# Mutating a minibinder against a bacterial VapC toxin

The target is a VapC family toxin from a bacterial type II toxin-antitoxin system.

Target sequence: MARYLLDTHTLLWHLEESAELPIMVRELLLQPTNQVFISVASWWEMAIKLSIGKLNTRAPLAQLMQLADQGYFKSLAIEPSHLLQLAQLPFPANGHRDPFDRLLIAQAQAENLTLLSRDAKFDAYSVQRLS

Starting binder sequence: MLDARDFVRAIVESAGGQDAILAAAAYLFIDDLLDAEDDEEHDEIAEYMLRQLMPDLTPEEAKEAWRELKREYRRRR

The predicted pose of the binder on its target:
Amino acid sequence: MARYLLDTHTLLWHLEESAELPIMVRELLLQPTNQVFISVASWWEMAIKLSIGKLNTRAPLAQLMQLADQGYFKSLAIEPSHLLQLAQLPFPANGHRDPFDRLLIAQAQAENLTLLSRDAKFDAYSVQRLS
Amino acid sequence: MLDARDFVRAIVESAGGQDAILAAAAYLFIDDLLDAEDDEEHDEIAEYMLRQLMPDLTPEEAKEAWRELKREYRRRR
Repeated sequence: MARYLLDTHTLLWHLEESAELPIMVRELLLQPTNQVFISVASWWEMAIKLSIGKLNTRAPLAQLMQLADQGYFKSLAIEPSHLLQLAQLPFPANGHRDPFDRLLIAQAQAENLTLLSRDAKFDAYSVQRLS
Repeated sequence: MLDARDFVRAIVESAGGQDAILAAAAYLFIDDLLDAEDDEEHDEIAEYMLRQLMPDLTPEEAKEAWRELKREYRRRR
């Protein structure tokens, strides 16, 4: 039984029923035996980017959160251990420097989760990724 | 600039609750963004995080504080 963590784009694609969501991920999310986590960090990222005008969504954030609550997703809070992992996370030469993505990487490492993401830049870090 | 890792360790050891966790995250985000290439979105996120840490800052004061932090960080490198 695999344990997965959605990145923010994959979460949004799922909630908005976007064709951008890879078929393999869509089918994985339909299986209730899979443990799929949504990080509070992804909600935090969306809230900030909406407030500064750098993200547009089809529905208000509260409605997106309600939709996620109706699924089989598990919530992943930000814990002190995740922040200690982030503080020690290296900056690989070809790695992504987005701090929200780096927090998700730190959480995936601390909780032993596989990232569901199309972003190949995650592969510069010590995490497993599926797309 | 103080080592962000020492600050995070102090917050974690103090068990300061959810507000302390968010402040530590905001501090780490600013530290990450100081190393990042210039980008309008990065600037706006950093300014947002500065206001999380120092809620009395106006948006204009946060923008100036971020500019000054970047200047100081780059001068020391």

All structures and binding effects here were computed rather than measured, and they could be mistaken.

## Trial 1: V8E/E44K/Y48S

The model predicted greatly impaired binding for V8E/E44K/Y48S. It could not place the variant reliably, so explanations rest on the starting complex. There, binder Val8 grazed target Leu83 and Leu84, binder Glu44 lay near target Ile52 and Lys54, and binder Tyr48 rested on target Ile48. Putting a charge beside leucines, setting lysine against lysine and removing a ring could each have hurt.

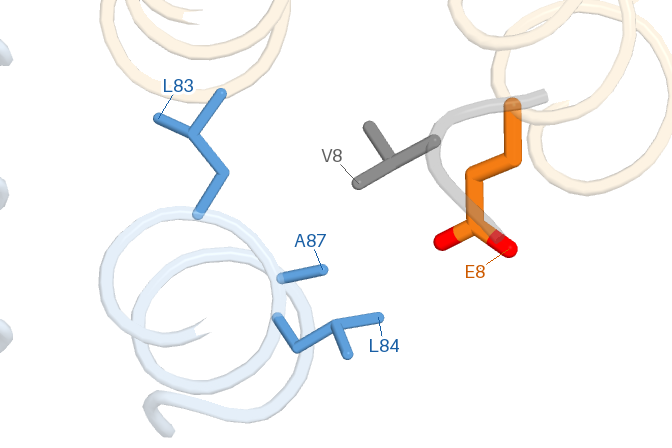
V8E, overlaid on the earlier pose near target Leu83, Leu84 and Ala87, with the old side chain gray, the new one orange and target residues blue. These views use one predicted model apiece and draw its polar contacts as dashes; the description keeps to bonds found in a majority of the models.

## Trial 2: I21L/D35N/E41P

Against the best design so far, I21L/D35N/E41P was predicted to make a much poorer binder. No dependable pose emerged. Binder Ile21 had nestled against target Ile78, Pro80 and Leu83, while binder Asp35 only brushed the target. Both changed conservatively, leaving E41P the likeliest suspect: proline cannot keep the salt bridge to target Lys49 and may disturb the binder's third helix.

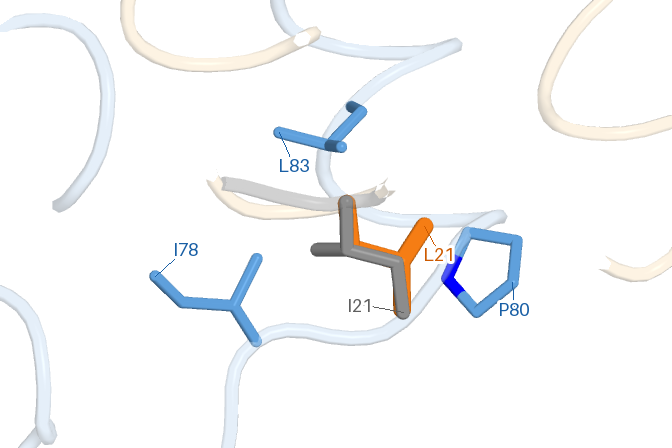
I21L with target Ile78, Pro80 and Leu83.

## Trial 3: R5I/A24Q/L28W

The R5I/A24Q/L28W variant probably bound far less strongly, according to the model. Its placement was uncertain. Binder Arg5 and Ala24 had made only glancing contacts, but binder Leu28 had sat against target Leu83, Leu86 and Ala87. Tryptophan may have been too large there, and the polar glutamine at binder position 24 may have crowded target Leu83.

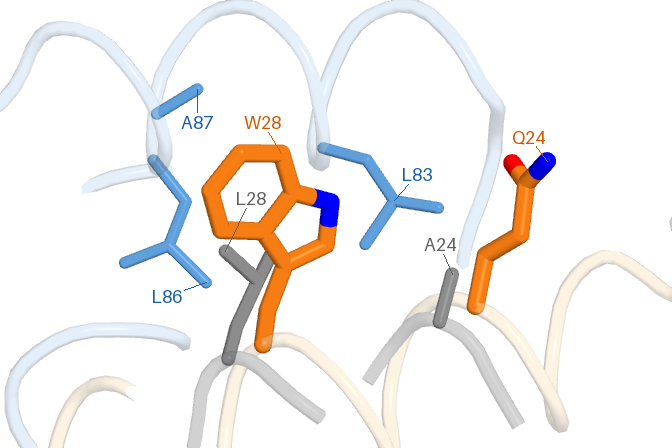
L28W and A24Q with target Leu83, Leu86 and Ala87.

## Trial 4: F29V/E41A/Y48D

From what the model said, F29V/E41A/Y48D likely diminished binding sharply. It found no convincing complex. Binder Phe29 had filled a hydrophobic patch of target Trp44, Pro99, Phe100 and Leu103, which valine is probably too short to span. The other mutations removed the acid paired with target Lys49 and put a charge beside target Ile48, so the blame could not be assigned.

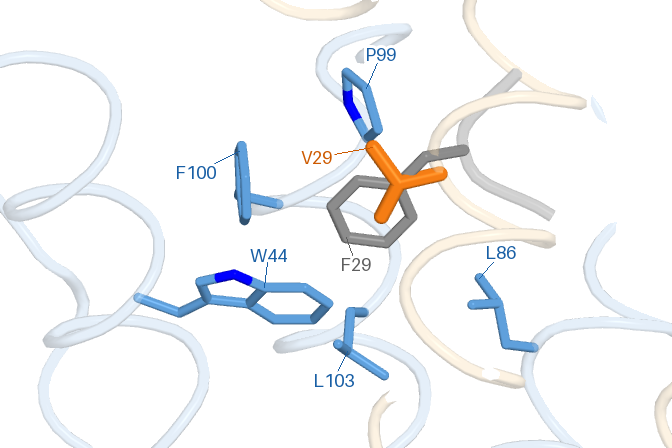
F29V with target Trp44, Leu86, Pro99, Phe100 and Leu103.

## Trial 5: A26E/E41N/Y48F

Following A26E/E41N/Y48F, the modelled complex was much less stable. The binding pose was unresolved. Phenylalanine preserved the ring at binder position 48, so suspicion fell more on the charges. A26E placed an acid near target Trp44, and E41N neutralized the partner of target Lys49.

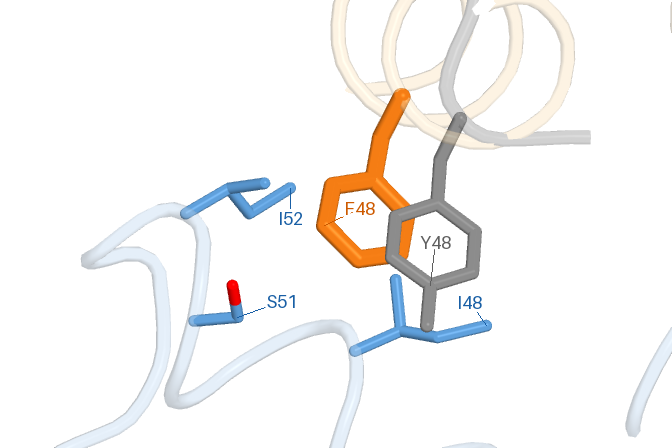
Y48F with target Ile48, Ser51 and Ile52.

## Trial 6: V8I/D32N/E41D

The model predicted impaired binding for V8I/D32N/E41D. Binder Ile8 made firmer contact with target Leu83 than valine had. Binder Asn32 touched target Phe91 and Pro99 and hydrogen-bonded to Arg102 and the Arg97 backbone, but lacked aspartate's salt bridge to Arg102. The shorter binder Asp41 paired with target Lys54 instead of Lys49. The new contacts apparently did not make up for the two original salt bridges.

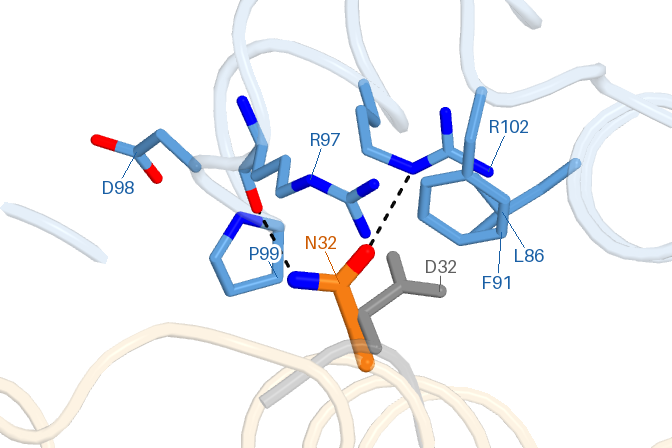
D32N with target Leu86, Phe91, Arg97, Asp98, Pro99 and Arg102.

## Trial 7: R5D/V12W/D35E

Compared with the best design so far, R5D/V12W/D35E left predicted binding essentially unchanged. Binder Asp5 remained marginal, and binder Trp12 lay on target Pro80 as valine had. Binder Glu35 now leaned on target Phe91 and made a backbone hydrogen bond with Arg97, while binder Asp32 picked up target Pro99. Extra contacts did not add up to a gain, and the starting design was kept.

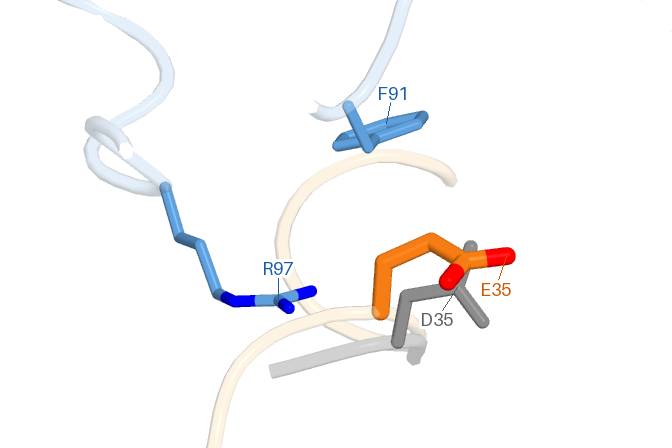
D35E with target Phe91 and Arg97.

## Trial 8: L28G/D32K/E44F

The L28G/D32K/E44F variant was expected to bind far less strongly. The model could not settle on a pose. Glycine removed the side chain covering target Leu83, Leu86 and Ala87, and it tends to loosen helices. Binder Lys32 would have faced target Arg102 with a like charge. Either could have masked any effect of binder Phe44 near target Ile52.

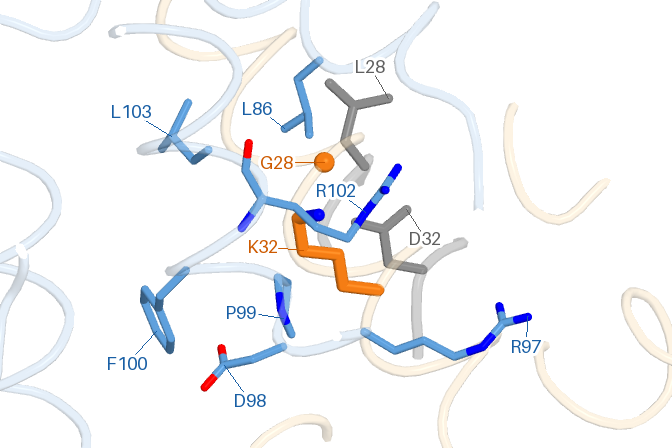
D32K and L28G, overlaid on the earlier pose, with target Leu86, Arg97, Pro99, Phe100, Arg102 and Leu103.

## Trial 9: D32R/D35I/M49I

By the model's estimate, D32R/D35I/M49I likely weakened binding greatly. No trustworthy pose was available, but a positive residue had again replaced the acid facing target Arg102, making repulsion plausible. D35I removed another acid near target Arg97. M49I put a branched side chain where the binder's flexible methionine had fitted against target Trp44 and Phe100.

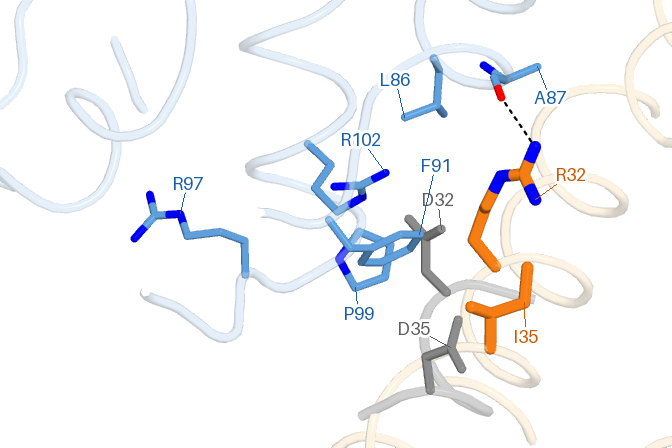
D32R and D35I with target Leu86, Ala87, Phe91, Arg97, Pro99 and Arg102.

## Trial 10: L28F/F29L

After L28F/F29L, the predicted complex was about equally stable. Binder Phe28 still covered target Leu83, Leu86 and Ala87, and binder Leu29 still reached target Trp44, Pro99, Phe100 and Leu103. A few contacts formed elsewhere, while binder Glu40 lost its salt bridge to target Lys54. These sites seemed to accept either nonpolar residue, at least as a paired swap. The starting design stayed in place.

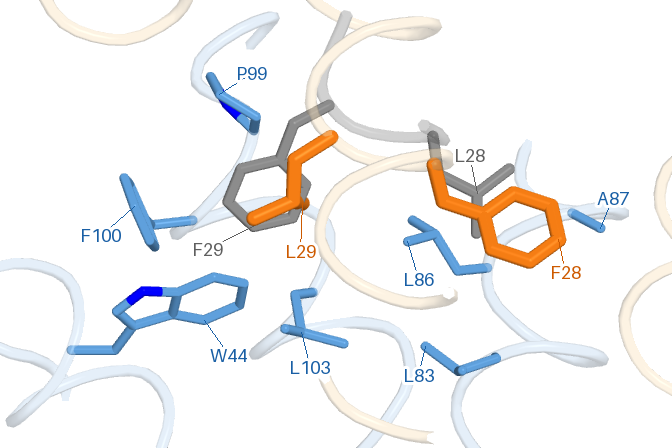
F29L and L28F with target Trp44, Leu83, Leu86, Ala87, Pro99, Phe100 and Leu103.

## Trial 11: R5V/D32E/H42N

The model predicted improved binding for R5V/D32E/H42N. Binder Val5 settled onto target Ala87, which arginine had only skimmed. Binder Glu32 retained the contact with target Phe91 and the salt bridge to Arg102, while binder position 42 had no lasting contact before or after. Better nonpolar packing or the longer acid's reach may have helped, though neither was tested alone. All three mutations were carried forward.

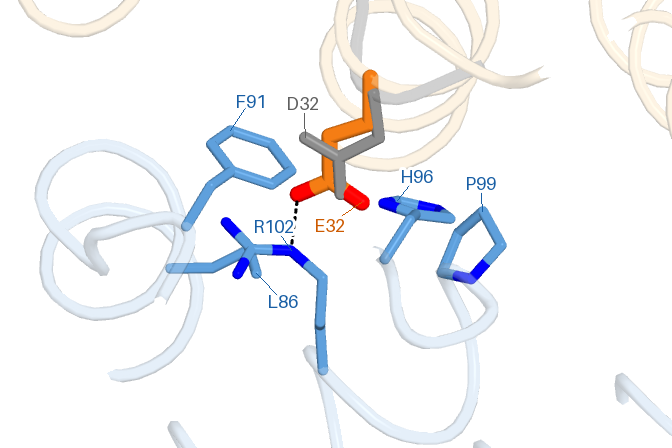
D32E with target Leu86, Phe91, His96, Pro99 and Arg102.

## Trial 12: A25P/E32Y/E40I

Against the new best design so far, A25P/E32Y/E40I was predicted to give a far poorer binder. The complex could not be modelled with confidence. Binder Ala25 had been tucked against target Trp44 and Leu83, and proline there could have distorted the second helix. E32Y and E40I also removed the acids paired with target Arg102 and Lys54, respectively.

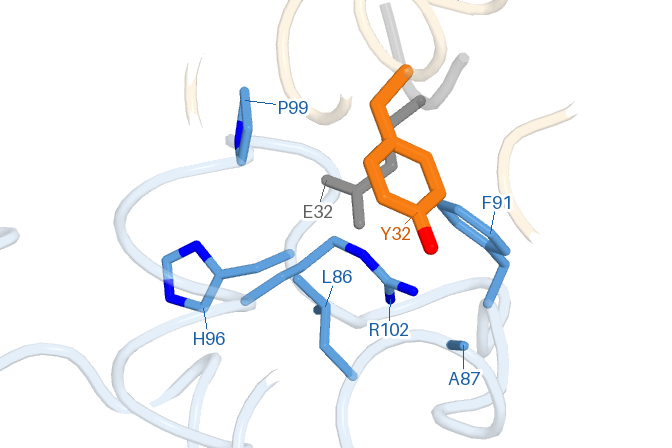
E32Y with target Leu86, Ala87, Phe91, His96, Pro99 and Arg102.

## Trial 13: F29Y/E32F

In the prediction, the F29Y/E32F variant bound much less strongly. Binder Tyr29 kept target Pro99 and Phe100 but lost Trp44 and Leu103, suggesting that its hydroxyl fitted poorly. Binder Phe32 lay against target Phe91, Pro99 and Arg102 but could form no salt bridge. Binder Val5 and Leu28 also came away from target Ala87.

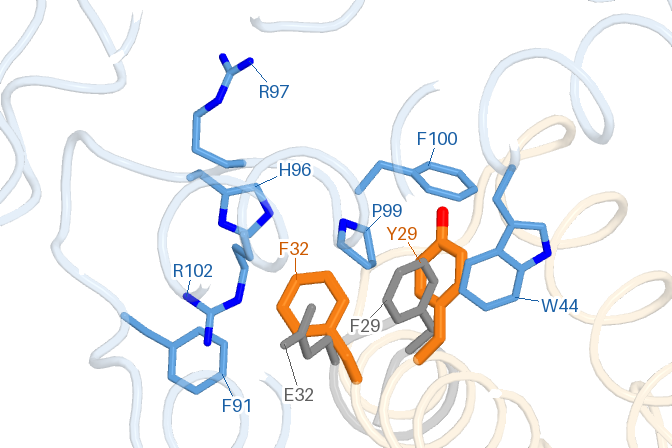
F29Y and E32F with target Trp44, Phe91, His96, Arg97, Pro99, Phe100 and Arg102.

## Trial 14: Q18H/L28Y

The model indicated that Q18H/L28Y likely diminished binding severely. Binder His18 lost glutamine's faint contact with target Ile78. Binder Tyr28 gained hydrogen bonds to target Arg102 and the Leu86 backbone, yet both it and binder Ala25 lost target Leu83. Since phenylalanine had been tolerated here in trial 10, the hydroxyl may have drawn the ring away from useful hydrophobic packing.

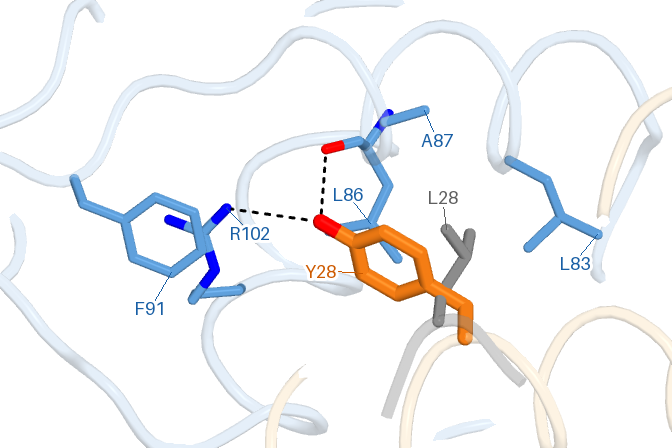
L28Y with target Leu83, Leu86, Ala87, Phe91 and Arg102.

## Trial 15: E44L/L53I

Following E44L/L53I, the complex was computed to be more stable. Binder Glu44 had hovered near target Ile52 and Lys54 without engaging either, whereas Leu44 packed against Ile52. Replacing an unpaired charge with a hydrophobic contact plausibly explained the gain. Binder position 53 had no persistent target contact with either residue, but an indirect contribution remained possible. Both mutations joined the best design so far.

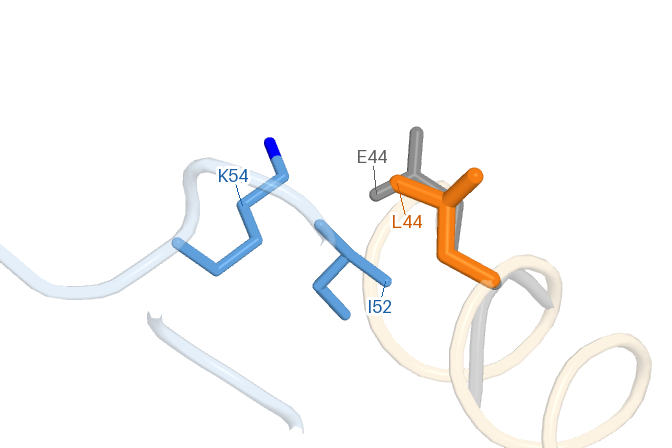
E44L with target Ile52 and Lys54.

## Trial 16: F29H/L33F/R67E

The model predicted heavily impaired binding for F29H/L33F/R67E. Binder His29 touched the same four target residues as phenylalanine, binder Phe33 stayed on target Pro99, and binder position 67 remained outside the interface. Small gains and losses elsewhere explained little. A possible cause was the cost of burying histidine's polar ring in a hydrophobic patch.

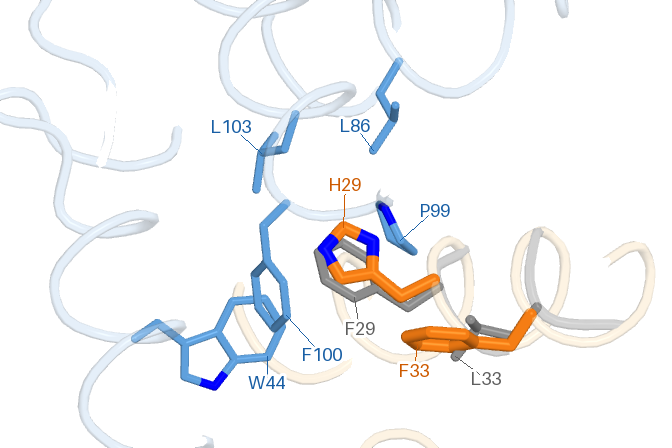
F29H and L33F with target Trp44, Leu86, Pro99, Phe100 and Leu103.

## Trial 17: F29H/Y48E/R76Q

Relative to the best design so far, F29H/Y48E/R76Q was predicted to leave a much poorer binder. Binder His29 again kept its neighbors, and binder position 76 made no regular contact. Binder Glu48 still touched target Ile48, though a charged side chain is a poor match for isoleucine. F29H was the only mutation shared with trial 16, which strengthened the case against it.

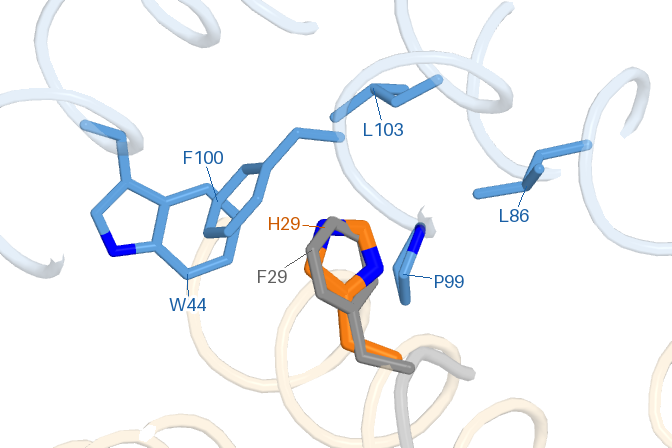
F29H with target Trp44, Leu86, Pro99, Phe100 and Leu103.

## Trial 18: F29H/L33F

The F29H/L33F variant probably bound far less strongly, by the model's account. This was trial 16 without R67E, so that mutation was not needed for the loss. Both new side chains kept the old contacts, and binder Glu40 again slipped off target Lys54. Histidine was never tested alone, but its three results suggested that touching the same residues is insufficient when the chemistry differs.

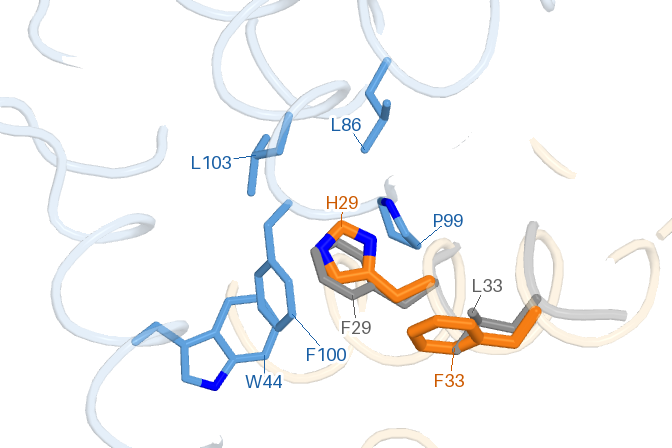
F29H and L33F beside target Trp44, Leu86, Pro99, Phe100 and Leu103.

## Trial 19: L2I/V12R

From what the model said, L2I/V12R likely had little or no effect on binding. Binder position 2, in a loop, stayed clear of the target. Binder Arg12 gave up valine's contact with target Pro80 at no evident cost. Together with the tolerated tryptophan in trial 7, this suggested that the contact mattered little. Neither mutation was kept.

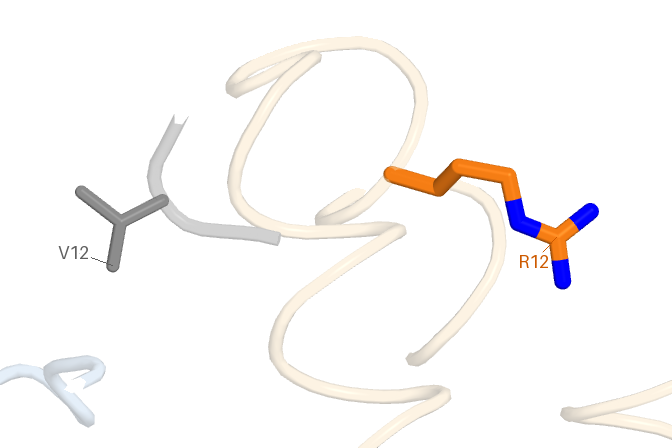
V12R, with the old binder overlaid on the new pose and no target residue near enough to draw.

## The final design and what the target wants

The best design overall came from trial 15 and carried R5V/D32E/H42N/E44L/L53I. It was predicted to bind far better than the starting design, with a confidently modelled interface.

Final binder sequence: MLDAVDFVRAIVESAGGQDAILAAAAYLFIDELLDAEDDEENDLIAEYMLRQIMPDLTPEEAKEAWRELKREYRRRR

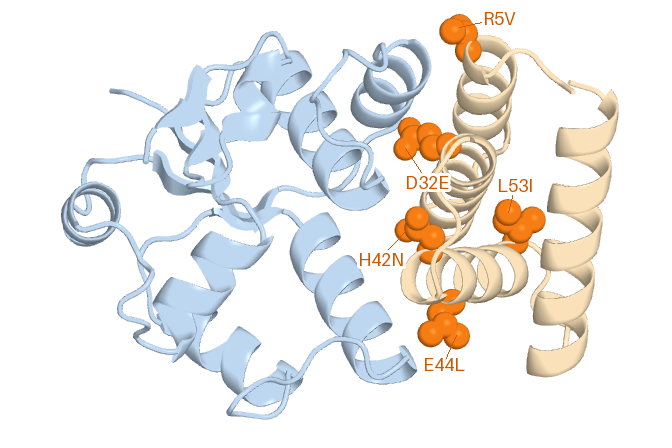
The whole final complex, with the target pale blue, the binder pale orange and side chains that differ from the start as orange spheres.

The predictions favor a hydrophobic core carried by the binder's second and third helices, although every trial changed several residues, so single-position preferences are inferences. Binder position 29 suits phenylalanine against target Trp44, Pro99, Phe100 and Leu103, and position 28 suits leucine against target Leu83, Leu86 and Ala87. Exchanging the two was tolerated. Binder Ile21, Ala25, Leu33, Ile45, Tyr48 and Met49 complete this surface, and Leu44 extends it to target Ile52. Binder Val5 arrived with a predicted gain, but its contact with target Ala87 was not evident in the final model.

Around that core, the predictions favor acids facing the target's positive residues: binder Glu32 with Arg102, Glu41 with Lys49 and, less certainly, Glu40 with Lys54. Every variant that removed the charge at binder position 32 or replaced Glu41 fared worse. Position 12 was permissive.

The changes to avoid, on these predictions, are histidine, tyrosine or valine at binder position 29, glycine, tryptophan or tyrosine at 28, neutral or positive residues at 32, and proline within the contacting helices. New hydrogen bonds did not appear to repay the loss of a salt bridge or of hydrophobic packing.